User: An arginine at the end of a strand, followed by a loop bearing a leucine, marks this site on the bacterial large ribosomal subunit protein uL18. How does this antibody Fv meet it?

Target: MSQIDKAARRQKIKARSRATVHGNATRPRLCVYRSLSQIYAQLIDDESGKTLMAVSTMSKDNAGLQGSKSERSAAVGKQLAEKAIAQGISNVVFDRNGFRYHGRIKALADGAREAGLIF

Starting heavy and light chains: VH: QVQLVQSGAEVKKPGSSVKVSCKASGYNFTMALMSWVRQAPGQGLEYLGIILVIEDFKNYNEKFKGRVTITADKSTSTAYMELSSLRSEDTAVYYCARDEFVPINEEYYPEVWGQGTMVTVSS VL: DVVMTQSPLSLPVTLGQPASISCRSSQSLLDSDGSNDLYWFQQRPGQSPRRLIYEASNRDSGVPDRFSGSGSGTDFTLKISRVEAEDVGVYYCMQDFNFPYTFGQGTKLEIK

Predicted complex (target, then binder):
Amino acid sequence: MSQIDKAARRQKIKARSRATVHGNATRPRLCVYRSLSQIYAQLIDDESGKTLMAVSTMSKDNAGLQGSKSERSAAVGKQLAEKAIAQGISNVVFDRNGFRYHGRIKALADGAREAGLIF
Amino acid sequence: QVQLVQSGAEVKKPGSSVKVSCKASGYNFTMALMSWVRQAPGQGLEYLGIILVIEDFKNYNEKFKGRVTITADKSTSTAYMELSSLRSEDTAVYYCARDEFVPINEEYYPEVWGQGTMVTVSS
Amino acid sequence: DVVMTQSPLSLPVTLGQPASISCRSSQSLLDSDGSNDLYWFQQRPGQSPRRLIYEASNRDSGVPDRFSGSGSGTDFTLKISRVEAEDVGVYYCMQDFNFPYTFGQGTKLEIK
């Protein structure tokens, strides 16, 4: 399979997702980024352009975090949900950039939902 | 295009400290994972530590216990590694490397390495 | 720390012939999502390391398809289907399952 075909498809899906996904202060956009070793999640208020909160597998609160990359990702999702709910945010719009869940990103989303975040 | 440019070679005495700089250009430095890796002459590769720049959070290889400090200056897009209480076995080329956070569902992961900085510790 | 053991440590190869490098970890690198936290790096003489393979079997961008990675759990292999002159260098496996991330000892590939 061509790398060019995969890249073109990702770009097209990404563009459609951004056109329809919008967050605000009461229902922010959940935006997830990853590297090979780490995962980083933000809640974004698109109307103000501000990041309301962020959690990563390397955040201070995760210094002693154990387990595989997927297990650590689930813990990050749970932590983000707990932090959001403590600030009165229970509903988010999940920015998946148009792609279906897989691997560590699914683990993060599942952890957030189990902790009460709605999306 | 992303580049990592490191400070020049250094000759140090045992017991002193060295601070190697790694200046990033091209992309968003704040969303970077910056790693420091060393290679003694004729030897393999060894991680010193890693910093998540946006959170200013660091993991250090316990082998260097209290001797390594990794920092970043967002205003100059520069990461630093300082190694104290230098010994002759700390003679090595020191590399910085950058991994990038990408949006979810990306199928590739950019990686960039600096050119390396030779640190020689001799009495 | 996770110990990474490579074999062979020295690999002389005739141009155009295949090459194979083995890497064994002291613990499983397999994640619950089926991926393996195992990477292959190439270091050409006088150059910085370059990632070739990520997550055991995925070629990095710009890496020729004569390079392939395989394996799971504790045993991994890097293969070069036809060795070219530009392939001379030292090859390292590396794990990022647990910090500190650790490398194998390296395999020096040379042309006979």

Advisor: That arginine is target Arg34, and heavy CDR3 pairs backbone to backbone with its strand. Heavy CDR2 covers target Tyr40 and Met58, while the light chain surrounds target Leu36 and Lys69. All structures and outcomes here are computed predictions, with nothing measured in an assay. Numbering runs sequentially along each chain, and "the template" means the best design so far.

User: Heavy Pro103, in CDR3, rests against target Tyr33. What does Pro103 to Thr do?

Advisor: The modelled interaction gets much weaker, and the antibody has no reliable placement. Proline's ring may hold the loop in shape for strand pairing.

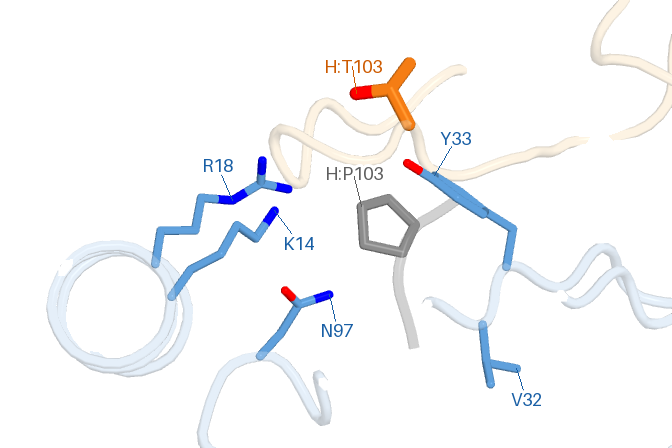
Heavy Pro103 to Thr is overlaid on the earlier pose near target Tyr33, with the old side chain gray, the new one orange and target residues blue. Throughout, dashed lines are the polar contacts of just the one model drawn; the description keeps to bonds found in a majority of the models.

User: In heavy CDR2, Ile50 touches target Met58 and Glu55 touches target Tyr40. What about Ile50 to Arg with Glu55 to Ala?

Advisor: This design is a poorer predicted binder. Heavy Arg50 still reaches target Met58, but Ala55 has no lasting contact, and heavy Glu106 loses its salt bridge to target Arg10. Either a charge beside methionine or reduced cover over target Tyr40 could be responsible.

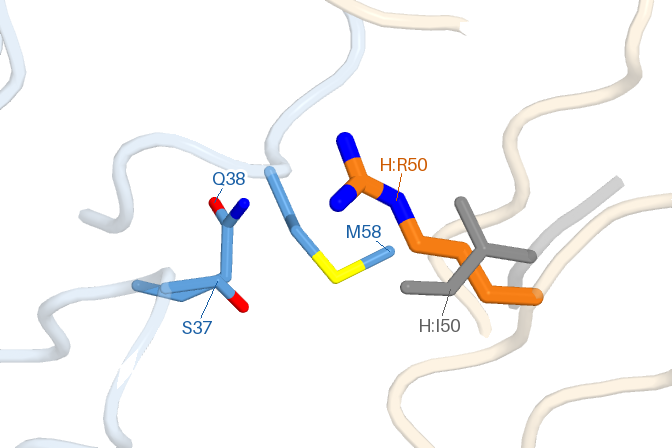
Heavy Ile50 to Arg is shown with target Ser37, Gln38 and Met58.

User: Heavy Glu100 grazes target Arg34 and Ser35, and light Asp33 lies against target Gly103. Suppose heavy Glu100 to His comes with light Asp33 to Ala?

Advisor: The pair is predicted to diminish binding sharply, leaving no trustworthy pose. Removing acids near a basic surface may hurt, though neither replacement can be singled out.

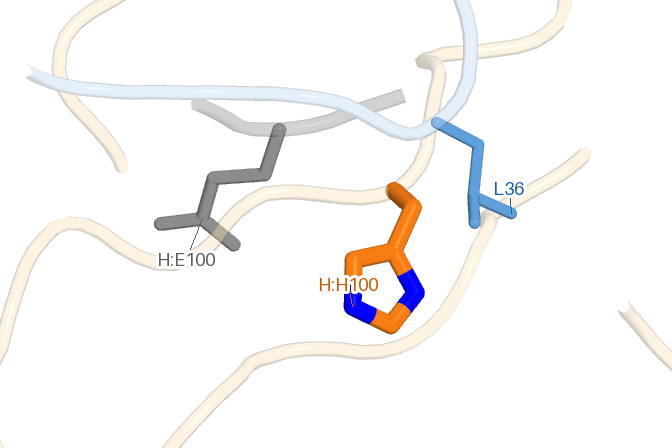
Heavy Glu100 to His is overlaid on the earlier pose beside target Leu36.

User: Heavy Val102 hydrogen bonds to target Arg34, backbone to backbone. How does Val102 to Trp fare?

Advisor: By the model, it is far less likely to bind. No dependable pose emerges, perhaps because a broad, rigid ring is hard to fit beside the paired strands.

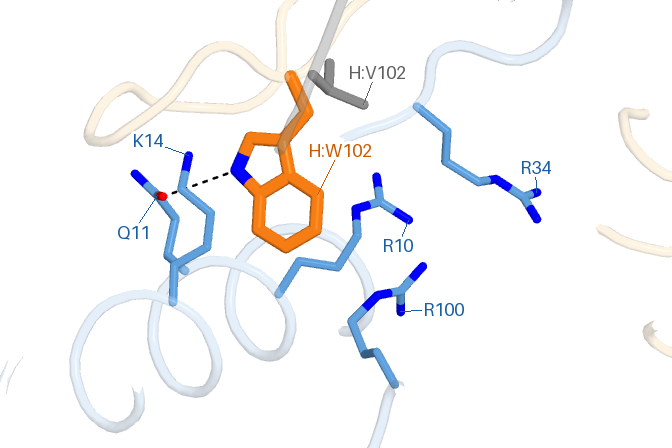
Heavy Val102 to Trp appears among target Arg10, Lys14 and Arg34.

User: Light Asp31, in CDR1, hydrogen bonds to target Ser68 and Ser70, and light Asp96, in CDR3, forms a salt bridge with target Lys69. What follows from Asp31 to His plus Asp96 to Glu?

Advisor: Predicted binding falls steeply, and the contacts become too uncertain to read. Losing one acid while lengthening another plausibly upsets the polar network around target Lys69.

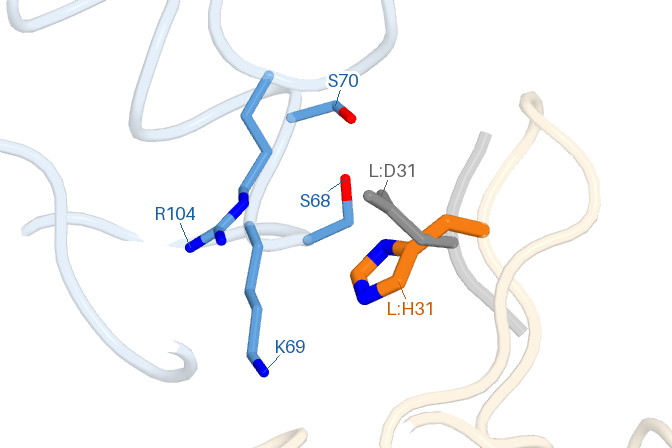
Light Asp31 to His is overlaid on the earlier pose near target Ser68, Lys69 and Ser70.

User: Back at heavy Pro103, against target Tyr33, what about Pro103 to Tyr?

Advisor: It is a much poorer predicted binder, without a settled pose. Small threonine and large tyrosine fare alike, suggesting that proline's backbone constraint matters more than size.

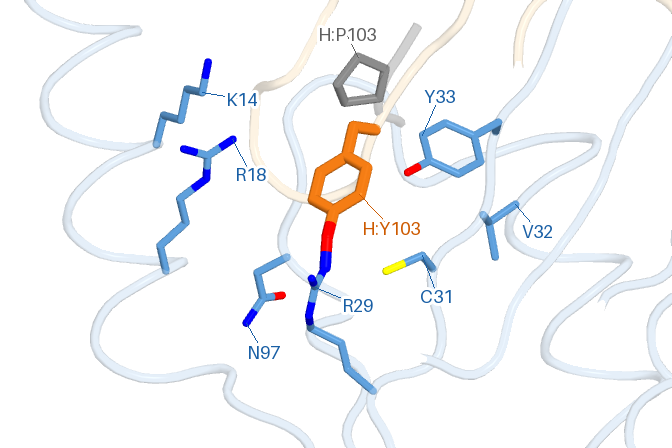
Heavy Pro103 to Tyr is shown with target Val32, Tyr33 and Asn97.

User: Heavy Phe101 nestles among target Tyr33, Arg34, Ser35, Gln38, Ile39 and Tyr40, while light Asp31 bonds to target Ser68 and Ser70. What happens with heavy Phe101 to Leu and light Asp31 to Glu?

Advisor: The modelled interaction gets much stronger, and this design becomes the template. Heavy Leu101 keeps target Tyr33, Arg34, Gln38 and Tyr40, and light Glu31 hydrogen bonds to the backbone of target Lys69 and Ser70. Heavy Tyr108 settles onto target Arg34 as heavy Tyr109 loses its bond there. A smaller hydrophobe may seat the loop better, and a longer acid may reach the backbone more easily, but their contributions cannot be separated.

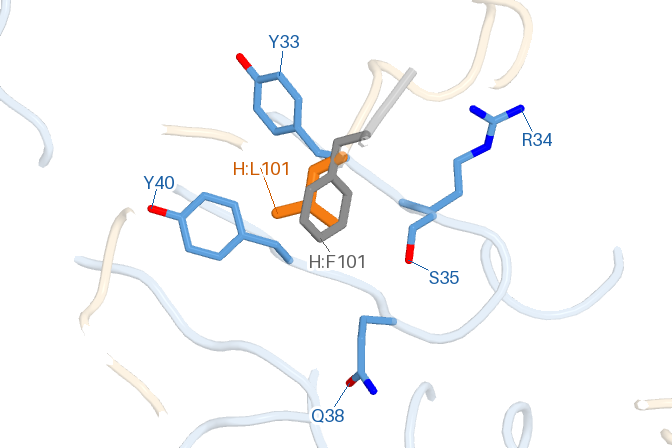
Heavy Phe101 to Leu is shown near target Tyr33, Gln38 and Tyr40, with the old binder overlaid on the new pose.

User: Heavy Tyr108 now lies along target Arg34, Ser35 and Leu36 and hydrogen bonds to target Arg104. What does Tyr108 to Asp do?

Advisor: It is predicted to diminish binding. Heavy Asp108 holds no stable contact, although heavy Tyr109 moves onto the vacated patch. Aspartate seems too short to stand in for the ring, even with arginines nearby.

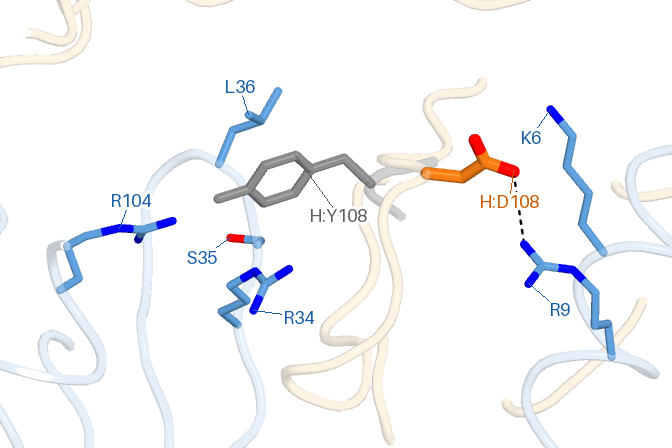
Heavy Tyr108 to Asp appears with target Arg34, Leu36 and Arg104.

User: Heavy Met31, in CDR1, touches target Tyr33, and light Asp96 pairs with target Lys69. How about heavy Met31 to Ser with light Asp96 to Glu?

Advisor: The model makes this design less likely to bind. Light Glu96 keeps the salt bridge and adds target Ser37, but heavy Ser31 loses touch with the target, and heavy Leu101 leaves target Gln38. Lost methionine packing is a plausible cause, though the longer acid may contribute.

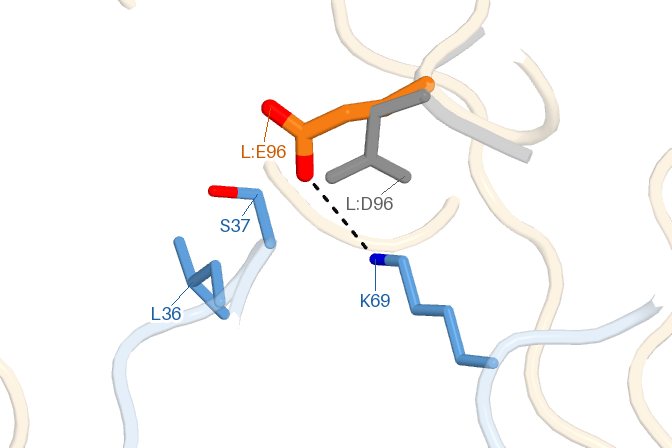
Light Asp96 to Glu is shown with target Leu36, Ser37 and Lys69.

User: Light Phe97 leans on target Gly67 and Ser68, and its backbone bonds to target Arg72. And Phe97 to His?

Advisor: Predicted binding is about the same, so the template stays. Light His97 keeps the backbone bond without the packing, which suggests that the phenyl ring adds little.

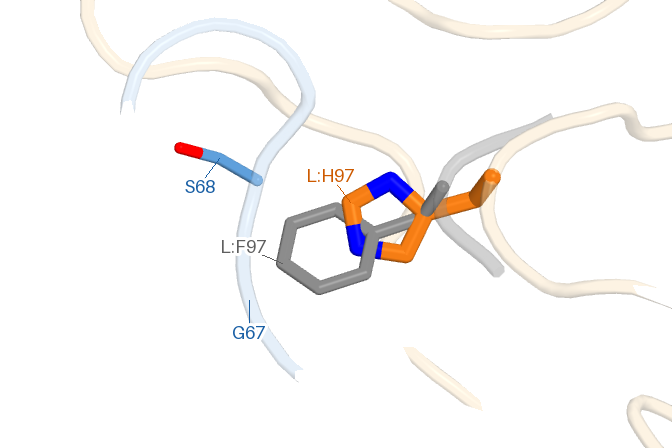
Light Phe97 to His appears beside target Gly67 and Ser68.

User: Heavy Phe57, in CDR2, covers target Met58 and Ser59. What comes of Phe57 to Ala?

Advisor: This replacement is predicted to boost binding and joins the template. Heavy Ala57 still touches target Met58, while heavy Glu55 trades its hydrogen bond with target Tyr40 for bonds to target Ser56 and Ser59. Removing the ring probably gives the glutamate room to reach those serines.

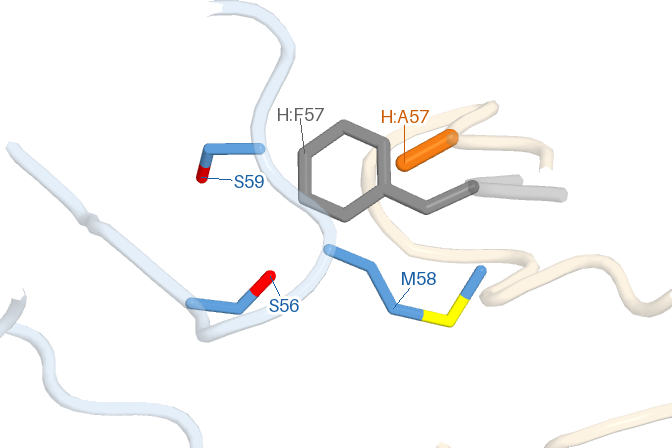
Heavy Phe57 to Ala is shown with target Ser56, Met58 and Ser59.

User: Light Ser32 brushes target Ser70, while light Tyr39 contacts target Leu36 and hydrogen bonds to target Lys69. What about Ser32 to Glu with Tyr39 to Ile?

Advisor: The modelled interaction hardly changes, and neither is kept. Light Glu32 bonds to target Ser68 but sits near the like charge of target Glu71. Light Ile39 only skims Leu36 and loses the lysine bond. Gains and losses may cancel, or all may be small.

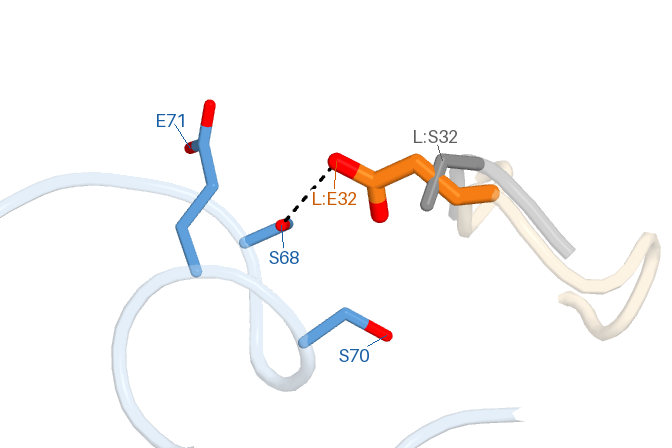
Light Ser32 to Glu appears with target Ser68, Ser70 and Glu71.

User: Heavy Tyr109 rests on target Arg10. Does Tyr109 to Phe matter?

Advisor: The design is about as likely to bind, by the model, and tyrosine stays. Heavy Phe109 has no persistent contact, so the touch on Arg10 looks dispensable.

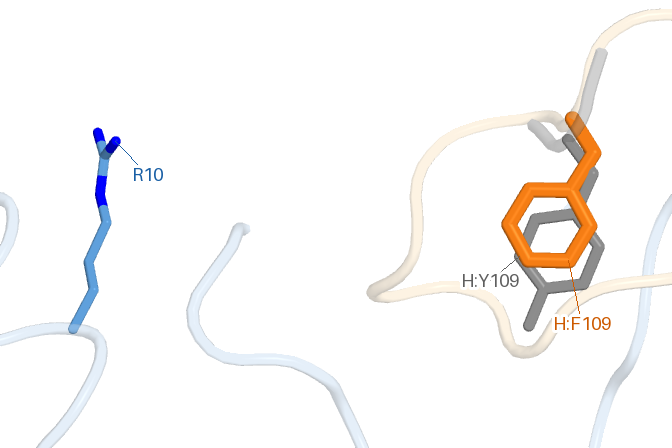
Heavy Tyr109 to Phe is shown beside target Arg10.

User: Heavy Ile104 sits among target Val32, Phe94, Phe99 and Ile105, with its backbone bonded to target Val32 and Arg34. How does Ile104 to Phe compare?

Advisor: It is a comparable predicted binder and is not carried forward. Heavy Phe104 preserves the backbone bonds and most of the packing, exchanging target Phe99 for Arg100. This hydrophobic patch apparently has room for a ring.

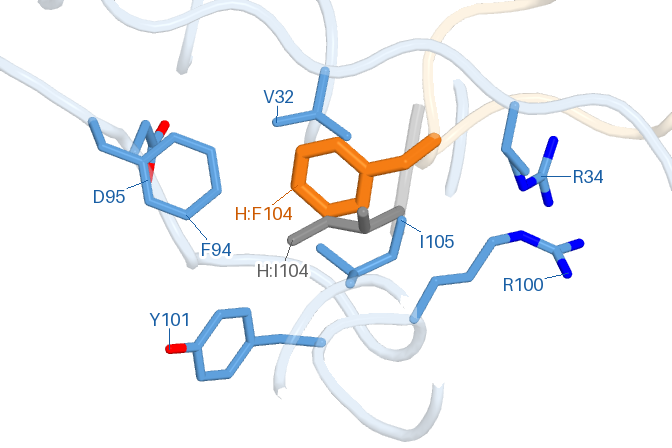
Heavy Ile104 to Phe appears among target Val32, Phe94, Arg100 and Ile105.

User: In that same patch, what about heavy Ile104 to Val, together with Asn105 to Asp, where the heavy asparagine just reaches target Ile13 and Asn97?

Advisor: Predicted binding holds level, leaving the template unchanged. Heavy Val104 retains the backbone bonds and touches target Val32 and Ile105, while heavy Asp105 finds no regular partner. Strand pairing may matter more here than the hydrophobe's exact size.

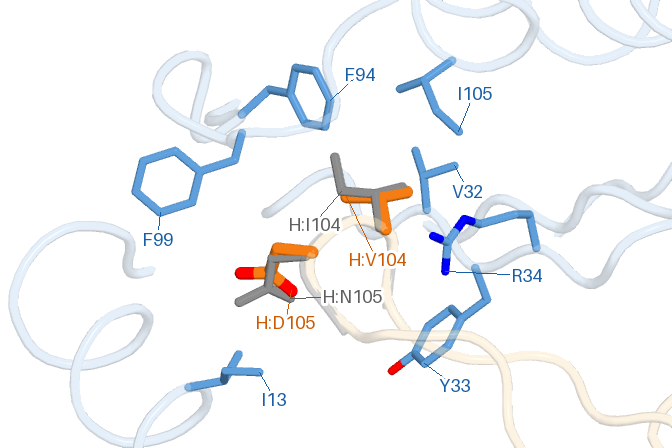
Heavy Ile104 to Val and Asn105 to Asp are shown with target Ile13, Val32 and Ile105.

User: Light Tyr39 still meets target Leu36 and Lys69. What does Tyr39 to Trp give?

Advisor: There is no clear shift in modelled binding, so tyrosine remains. Light Trp39 lies against Leu36 without the lysine bond. A new salt bridge from heavy Glu107 to target Lys6 may compensate, or the lost bond may matter little.

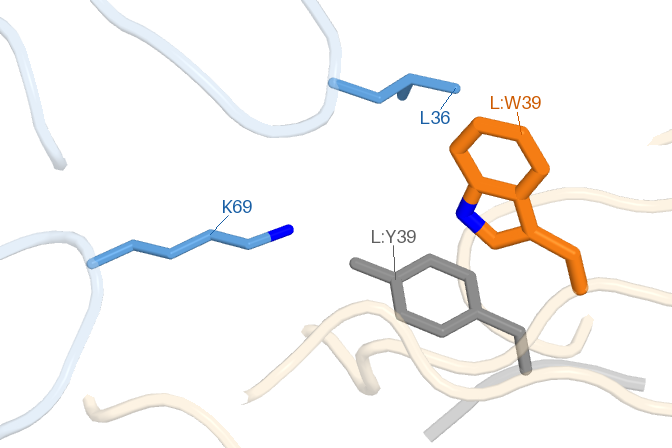
Light Tyr39 to Trp appears with target Leu36 and Lys69.

User: Heavy Val102 pairs with the backbone of target Arg34, and light Asp37 forms a salt bridge with target Lys69. What about heavy Val102 to Lys with light Asp37 to Ser?

Advisor: Expected binding stays much the same, and neither is adopted. Heavy Lys102 keeps the backbone pairing, and light Ser37 hydrogen bonds to Lys69. Flexible lysine may bend away where tryptophan cannot, although those designs come from different templates.

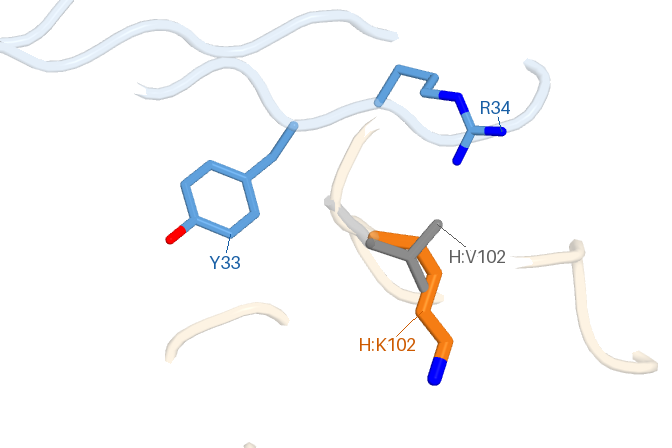
Heavy Val102 to Lys is shown beside target Tyr33 and Arg34.

User: Which design comes out best overall?

Advisor: The template carrying heavy Phe57 to Ala, heavy Phe101 to Leu and light Asp31 to Glu. It is a far better predicted binder than the start, with a confidently modelled interface.

Its sequence: VH: QVQLVQSGAEVKKPGSSVKVSCKASGYNFTMALMSWVRQAPGQGLEYLGIILVIEDAKNYNEKFKGRVTITADKSTSTAYMELSSLRSEDTAVYYCARDELVPINEEYYPEVWGQGTMVTVSS VL: DVVMTQSPLSLPVTLGQPASISCRSSQSLLESDGSNDLYWFQQRPGQSPRRLIYEASNRDSGVPDRFSGSGSGTDFTLKISRVEAEDVGVYYCMQDFNFPYTFGQGTKLEIK

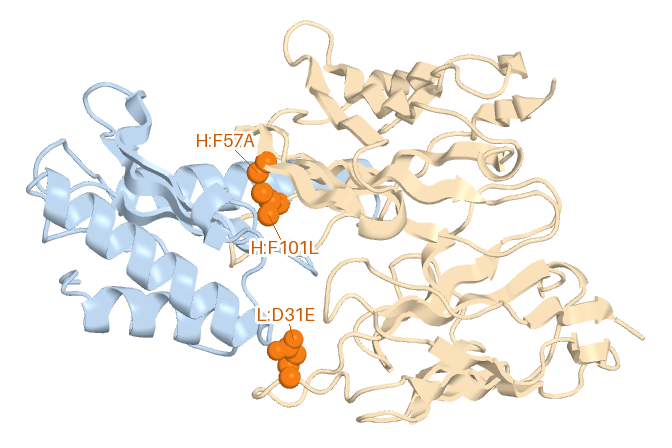
The whole complex shows the target in pale blue and the binder in pale orange, with side chains that differ from the start as orange spheres.

User: What does this target want from a binder?

Advisor: The predictions favor a heavy CDR3 that pairs with target Val32 and Arg34 through the backbone of heavy positions 104 and 102. Around that pairing they favor proline at heavy 103, tyrosine at 108 and a hydrophobe at 104, where valine, isoleucine and phenylalanine all serve. Heavy Leu101, against target Tyr33 and Tyr40, is favored jointly with light Glu31 at the backbone of target Lys69. The best design also meets that lysine with light Asp37 and Asp96, and has a small residue at heavy 57 beside target Met58. Heavy 109 and light 39 and 97 appear more forgiving.

The predictions argue against replacing heavy Pro103, or placing tryptophan at heavy 102 or aspartate at heavy 108. With less certainty, since these replacements come in pairs, they favor keeping heavy Met31, Ile50, Glu55 and Glu100, and the acids at light 31 and 33.